# Fitting a nanobody to a DUF4160 protein

This site mixes exposed backbone, nonpolar side chains and positively charged lysine and arginine across strands and loops. A binder has to cover the nonpolar patches while compensating polar groups for the water they lose. The target is a DUF4160 domain-containing protein from Bacteroidota, and the binder is a 118-residue nanobody.

Target sequence: MGKILILANYIFLIYGTDIYEKRKHIHVTYTHRGYKRACKFWLEPDITLDLNKKGDFSESELNEIKKLIVEHKEILISQLELFYSNQPVKAIRK

Starting nanobody: QVQLQESGGGLVQAGGSLRLSCAASGYTGSFDEMGWYRQAPGKEREFVAAIDSDGNTAYADSVKGRFTISRDNAKNTVYLQMNSLKPEDTAVYYCAAASVDEDDDNYWGQGTQVTVSS

Structure prediction before any mutation:
Amino acid sequence: MGKILILANYIFLIYGTDIYEKRKHIHVTYTHRGYKRACKFWLEPDITLDLNKKGDFSESELNEIKKLIVEHKEILISQLELFYSNQPVKAIRK
Amino acid sequence: QVQLQESGGGLVQAGGSLRLSCAASGYTGSFDEMGWYRQAPGKEREFVAAIDSDGNTAYADSVKGRFTISRDNAKNTVYLQMNSLKPEDTAVYYCAAASVDEDDDNYWGQGTQVTVSS
């Protein structure tokens, strides 16, 4: 697992079990008072929600998460490249 | 504090087998993912295998069919069964563990040496 970016309570990560998935993607987790929510977005060809991995997020919350992914795309891609190259990845915290 | 301790490394003849273990202590939950990495002298660390809490696995191409990862969730322990060992498998093997609900980096073990002689 590689934690890539942390924005307040949002953790952007990739699983080691997905290291050979050719299509770039990102998992996003949110925890509040022990309640955990997680979704998955594809980063290629466009930033799109994985419809099978919406989590317990509302449509409005998913749109907010998508905006954060778009805003930080350069950081996310740079960190993912380190992970796919088997290099140590430290989460960037903002 | 969380500590990961590897065991089961050693010297083995080519074609032989070893079983690595990694036990976690000081962690009150279960990890969402555990895995194995290795580093040979003068080389970068490389991925070997990973297993998540649902039992999904992934392997590096160089070890597929020879290595098997497994876990015992009750013991917070991950295993690596290494069969048909080759001199190219010689490395320090590192255990890693992580949880999605923690903002900490991955936990790493100290490493265990595996040496495969021809």
């Amino acid at each position: 697992m590689g934690k890539i970016l942390i924005l307040a309570n949002y953790i952007f990560l990739i699983y080691g079990t997905d290291i050979y998935e050719k299509r770039k993607h990102i998992h996003v987790t949110y925890t509040h008072r022990g309640y955990k929510r997680a979704c998955k977005f594809w980063l290629e060809p466009d930033i799109t929600l994985d419809l099978n991995k919406k989590g317990d997020f509302s449509e409005s919350e998913l749109n907010e998460i998508k905006k954060l992914i778009v805003e930080h795309k350069e950081i996310l891609i740079s960190q993912l490249e380190l992970f796919y190259s088997n290099q140590p990845v430290k989460a960037i915290r903002k | 504090q969380v500590q990961l301790q590897e065991s089961g490394g050693g010297l083995v003849q080519a074609g032989g087998s070893l079983r690595l273990s990694c036990a976690a202590s000081g962690y009150t939950g279960s990890f969402d993912e555990m895995g194995w990495y290795r580093q040979a002298p003068g080389k970068e660390r490389e991925f070997v295998a990973a297993i998540d809490s649902d039992g999904n696995t992934a392997y590096a191409d160089s070890v597929k069919g020879r290595f098997t990862i497994s876990r015992d969730n009750a013991k917070n322990t991950v295993y690596l069964q290494m069969n048909s060992l080759k001199p190219e498998d010689t490395a320090v093997y590192y255990c890693a563990a992580a949880s999605v609900d923690e903002d900490d980096d991955n936990y790493w073990g100290q490493g265990t040496q595996v040496t495969v002689s021809s």

Numbering is sequential along each chain, with no antibody scheme applied. All structures and effects on binding are computed estimates that no experiment has tested.

At the start, the nanobody's CDR1 and CDR2 loops meet the target around G16 and T17, with CDR1 also reaching target M1. CDR3 contacts target M1, K3, L13 and K36. Each trial makes replacements in the working design, the best design so far.

## Trial 1: N106->S

Binder N106, in CDR3, hydrogen-bonds to the backbone of target M1. When introduced into this binder, N106->S has essentially no predicted effect on binding, so the working design stays unchanged. Serine makes the same bond, suggesting that a smaller polar group can stand in.

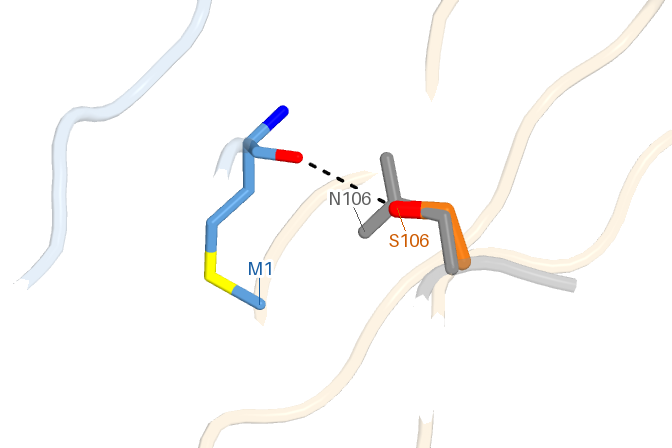
N106->S beside target M1, with the old side chain gray, the new one orange and target residues blue. These views use one predicted model apiece and draw its polar contacts as dashes; the text goes by what most predictions agree on, which may be fewer bonds.

## Trial 2: E33->Y

Binder E33, in CDR1, lies against target M1, Y15 and G16. It hydrogen-bonds to the target backbone at M1, G16 and T17, and to T17's side chain. In the models, E33->Y seems strongly unfavorable to binding and is discarded. No reliable binding pose emerges. A carboxylate can accept several hydrogen bonds in a small space, which a bulky phenol probably cannot reproduce.

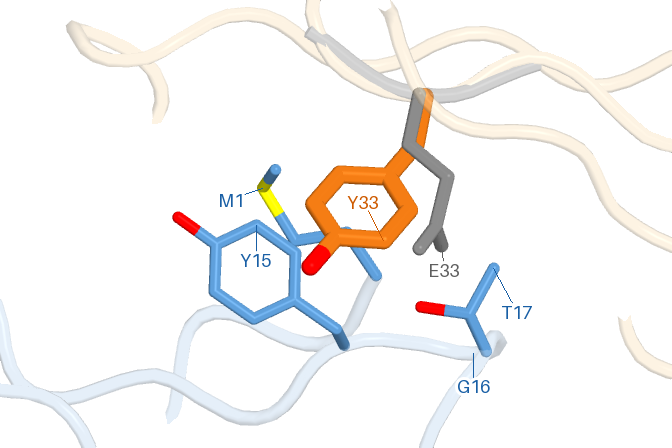
E33->Y laid onto the earlier pose, near target M1, Y15, G16 and T17.

## Trial 3: D32->P, D103->H and D105->N

Binder D32 in CDR1 grazes target M1. In CDR3, D103 brushes target K3 and R93, and D105 brushes target K90. This combination is a large predicted regression and is dropped. The variant cannot be placed with confidence. Proline may distort CDR1, or losing negative charge may weaken attraction to this basic surface, but the effects cannot be separated.

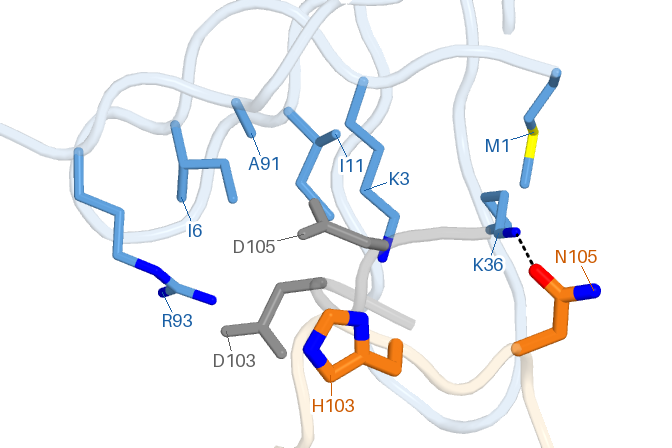
D103->H and D105->N, with target residues including K3, I6, I11 and R93.

## Trial 4: E33->T, D103->Q and N106->W

Binder E33 bonds to target M1, G16 and T17, binder D103 grazes target K3 and R93, and binder N106 bonds to target M1. Introduced together, the replacements are predicted to impair binding severely and are not kept. The pose is uncertain. Losing E33's bonds and crowding by tryptophan are both plausible causes.

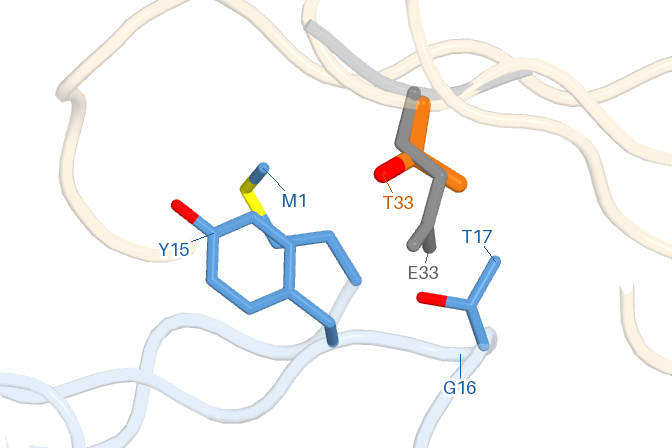
E33->T overlaid on the earlier pose, beside target M1, Y15, G16 and T17.

## Trial 5: N106->K

Lysine replaces the binder asparagine that bonds to target M1's backbone. It seems that N106->K is unfavorable to predicted binding, so asparagine stays. Lysine only skims target M1, and framework F47 loses target I19, although binder V100 gains a backbone hydrogen bond to target K3. A long, positive side chain may fit poorly near this basic end of the target.

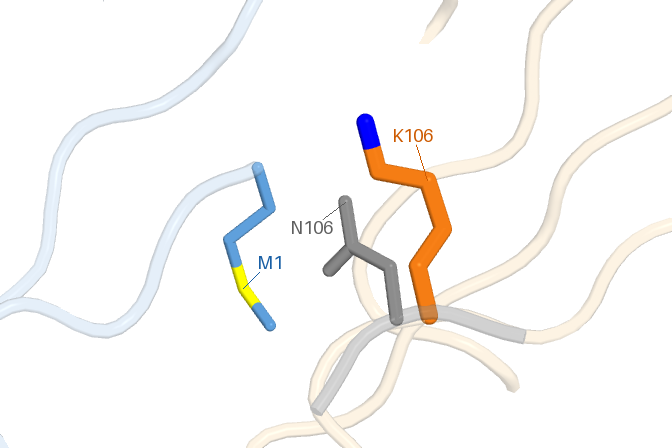
N106->K next to target M1.

## Trial 6: N106->D

Binder N106, bonded to target M1, now becomes its acidic counterpart. The prediction is no appreciable change from the working design, which is retained. Aspartate hardly contacts target M1, so the hydrogen bond appears dispensable in this design. Lysine's cost therefore more likely comes from its size or charge.

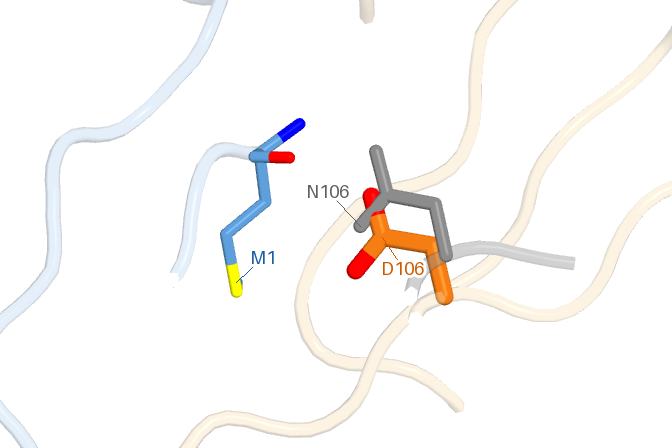
N106->D next to target M1.

## Trial 7: E33->W, I51->Q and D52->T

Binder E33 bonds to target M1, G16 and T17, while I51 and D52 in CDR2 lightly touch target T17. When introduced into this binder, the replacements greatly impair modelled binding and are rejected. No dependable pose results. Tryptophan cannot mimic a carboxylate, though the CDR2 changes may also contribute.

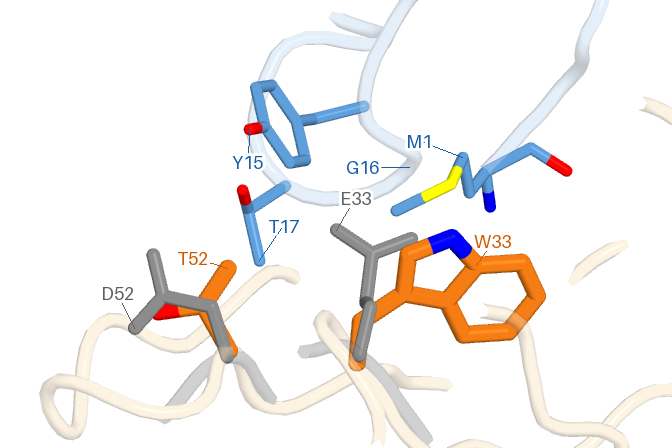
E33->W and D52->T laid onto the earlier pose, with target M1, Y15, G16 and T17.

## Trial 8: E33->T

This time the binder glutamate that links target M1, G16 and T17 changes alone. E33->T seems unfavorable to computed binding and is set aside. Again the pose is unresolved. Since both small and large replacements fare poorly, glutamate's reach and charge probably matter. The loss is smaller than in trial 4, suggesting that the accompanying replacements there add a cost.

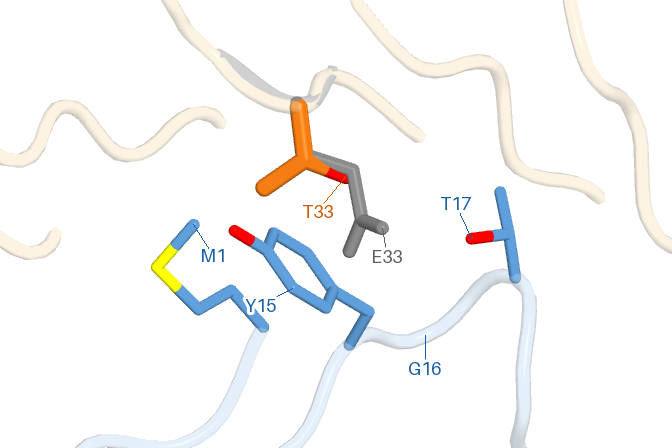
E33->T superimposed on the earlier pose, near target M1, Y15, G16 and T17.

## Trial 9: D103->A

Binder D103 makes only glancing contact with target K3 and R93. D103->A is a predicted improvement and enters the working design. Alanine has no consistent target contact, so direct contacts do not explain the gain. It may let CDR3 settle differently, or avoid the cost of stripping water from a poorly paired carboxylate.

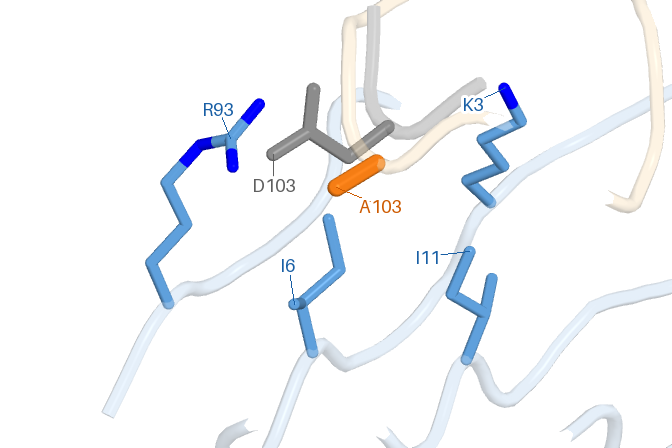
D103->A with target K3, I6, I11 and R93.

## Trial 10: D32->G, A58->S and Y59->W

Binder D32 grazes target M1 and K36. In CDR2, A58 rests against target T17 and Y20, and Y59's backbone bonds to target Y20. Introduced together, these replacements are predicted to impair binding sharply and are discarded. The variant has no trustworthy pose. A looser CDR1 or a disturbed CDR2 fit could be responsible.

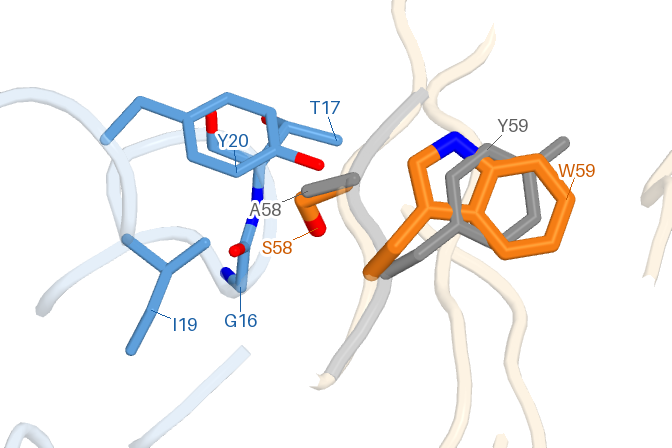
A58->S and Y59->W laid onto the earlier pose, with target G16, T17, I19 and Y20.

## Trial 11: D52->E

Binder D52 just reaches target T17. Placed in the working design, D52->E seems unfavorable to predicted binding, and aspartate stays. Yet glutamate packs against target Y15 and T17 and hydrogen-bonds to the latter, while binder D32 gains a salt bridge to target K36. These contacts do not explain the loss. Partly burying a charge may cost more than the new interactions repay.

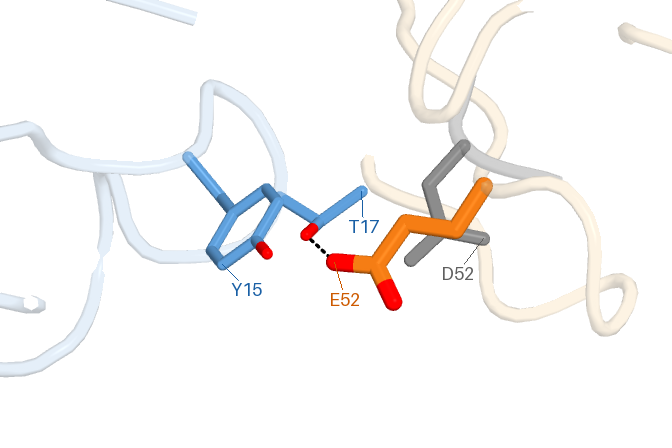
D52->E beside target Y15 and T17.

## Trial 12: D104->E

Binder D104, in CDR3, has marginal contact with target K3 and R93. D104->E is a computed improvement and joins D103->A in the working design. The new residue hydrogen-bonds to target K3 through its own backbone. With the charge unchanged, the benefit may come from a better loop conformation.

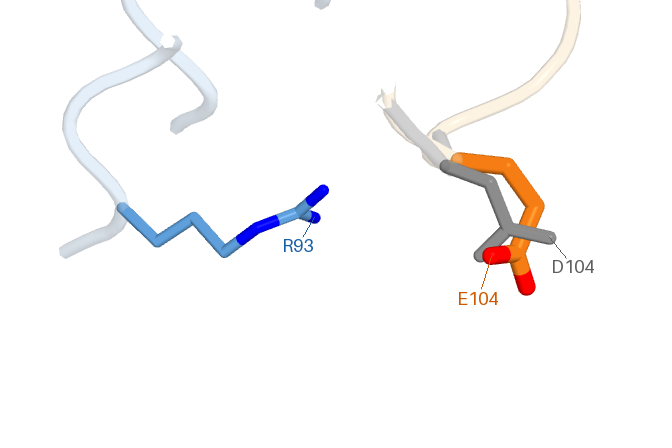
D104->E near target R93.

## Trial 13: A103->D

Binder A103 now packs against target I6, and its backbone bonds to target R93. When introduced into this binder, A103->D is expected to impair binding greatly, so alanine remains. Aspartate keeps both contacts, and binder F47 and D52 gain packing on target I19 and T17, respectively. However, binder D105 loses its salt bridge to target R93. A charge beside nonpolar target I6 is probably costly and may disturb that bridge, consistent with trial 9.

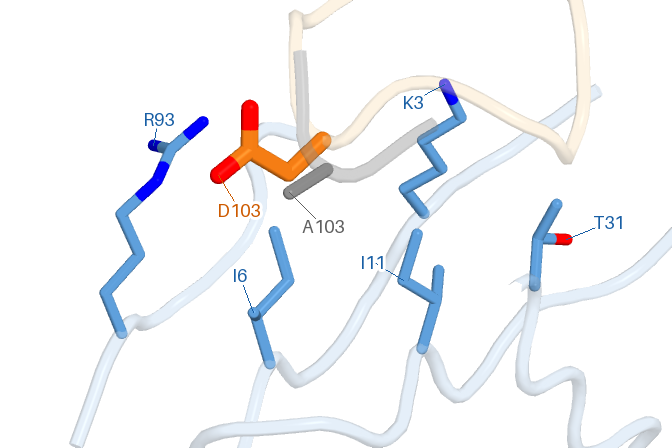
A103->D among target K3, I6, I11, T31 and R93.

## Trial 14: E102->Y

Binder E102, in CDR3, bonds through its backbone to target K3. It seems that E102->Y is inconsequential for predicted binding, and it is not adopted. Tyrosine lies against target I11, and its backbone bonds to target R93 instead. Binder D52 gains packing on target T17, while binder V100 loses a backbone bond to target T29. The gains and losses may cancel.

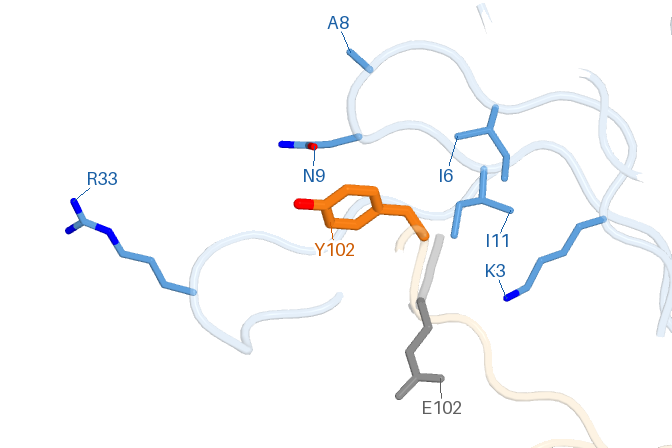
E102->Y with target residues including K3, I6 and I11.

## Trial 15: Y59->V

Binder Y59 uses its backbone to hydrogen-bond to target Y20. Y59->V brings no clear predicted change, and the working design keeps tyrosine. Valine preserves the bond, and binder F47 gains contact with target G16. The ring appears unnecessary for an interaction made by the main chain.

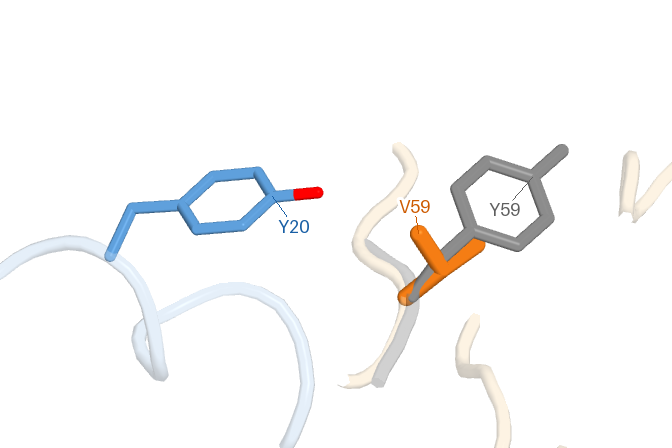
Y59->V beside target Y20.

## Trial 16: A58->G, A98->L and E102->L

Binder A58 rests on target T17 and Y20. In CDR3, A98 packs against target M1, and E102's backbone bonds to target K3. Introduced together, the replacements improve modelled binding, and all are carried forward.

Binder L98 reaches target G2, K3 and Y15, while binder L102 keeps the backbone bond and G58 only skims the target loop. In the framework, Y37 gains a bond to target M1's backbone, and F47 packs against target G16 and I19. Binder E33 loses its bond to target M1, and binder V100 loses packing on target M1 and Y15. Leucine at 98 may fill space while glycine lets the interface shift, but no replacement can be credited alone.

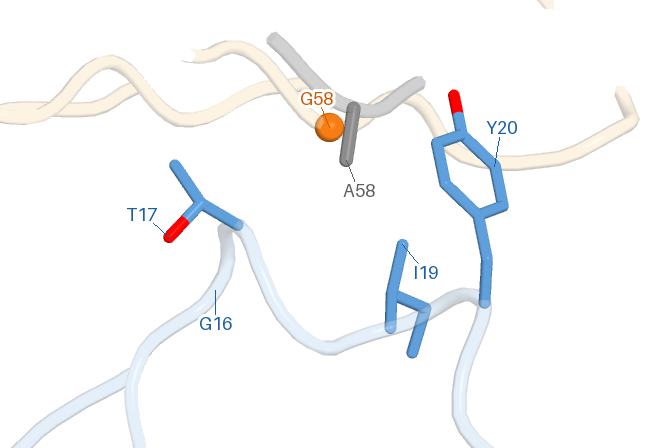
A58->G with target G16, T17, I19 and Y20.

## Trial 17: D101->N

Binder D101 in CDR3, originally salt-bridged to target K36, now only brushes target T31 and K36. D101->N seems inconsequential for computed binding, so aspartate stays. Asparagine retains faint contact with target T31. With the bridge already absent, this charge probably contributes little.

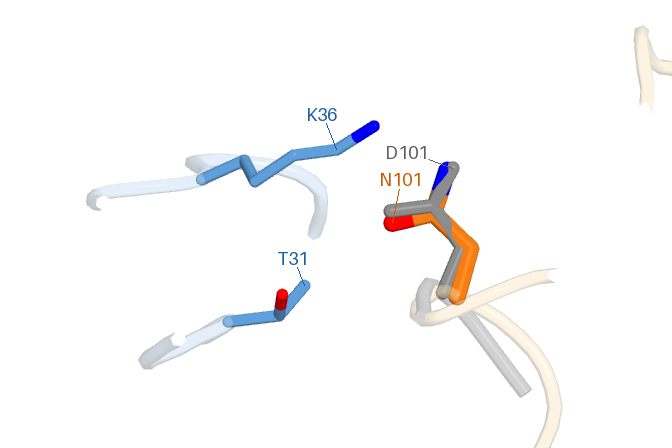
D101->N near target T31 and K36.

## Trial 18: G35->N, A50->S and N106->M

Binder G35 in CDR1 grazes target M1, and A50 in CDR2 sits against target G16. Binder N106 now packs on target G2 and bonds to target K3's backbone. The combination is a predicted regression and is dropped.

Binder N35 and S50 keep their predecessors' contacts, but M106 only brushes target M1 and G2. Binder E33 trades packing for a hydrogen bond at target M1, binder F47 exchanges target I19 for M1, and binder N56 gains target T17. Losing asparagine's contacts may matter, although the other replacements cannot be excluded.

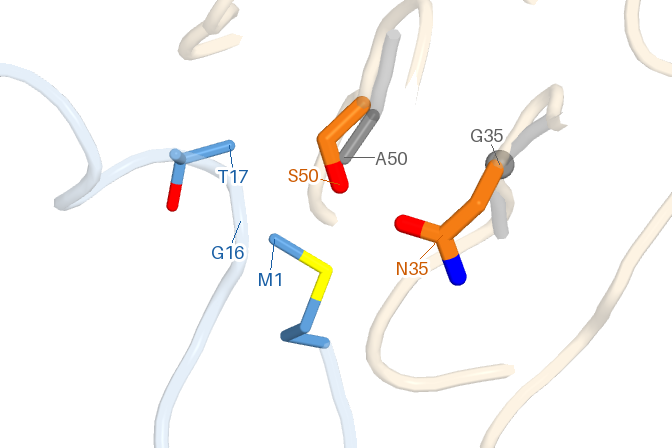
A50->S and G35->N with target M1, G16 and T17.

## The final design

The best design is the one from trial 16, carrying A58->G, A98->L, E102->L, D103->A and D104->E. It is predicted to bind far better than the start, and its interface is modelled with confidence.

Final sequence: QVQLQESGGGLVQAGGSLRLSCAASGYTGSFDEMGWYRQAPGKEREFVAAIDSDGNTGYADSVKGRFTISRDNAKNTVYLQMNSLKPEDTAVYYCAALSVDLAEDNYWGQGTQVTVSS

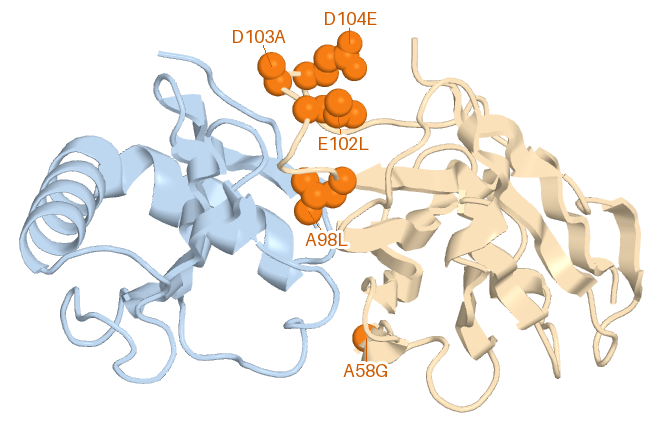
The whole final complex, with the target pale blue, the binder pale orange and side chains that differ from the start as orange spheres.

## What this target wants from a binder

The predictions favor glutamate at binder position 33, hydrogen-bonding to target G16 and T17. They also favor a CDR3 that offers its backbone to target K3, through binder positions 99, 102 and 104, and to target R93, through position 103. Alanine is preferred over aspartate at 103, and glutamate over aspartate at 104. Short polar side chains suit position 106.

Nonpolar packing in the favored design comes from binder L98 near target Y15, binder V100 on target L13, and framework Y37, F47 and W108 around target M1, I19 and P88. Support for binder G58, L98 and L102 applies only to the set. Binder D32 and D105 form salt bridges with target K36 and R93, respectively, though neither is tested alone.

The predictions argue against replacing binder E33, restoring aspartate at 103, lengthening D52 to glutamate or placing lysine at 106. Although the site is basic, they favor negative charge only where its geometry fits, and extra contacts alone do not ensure better predicted binding.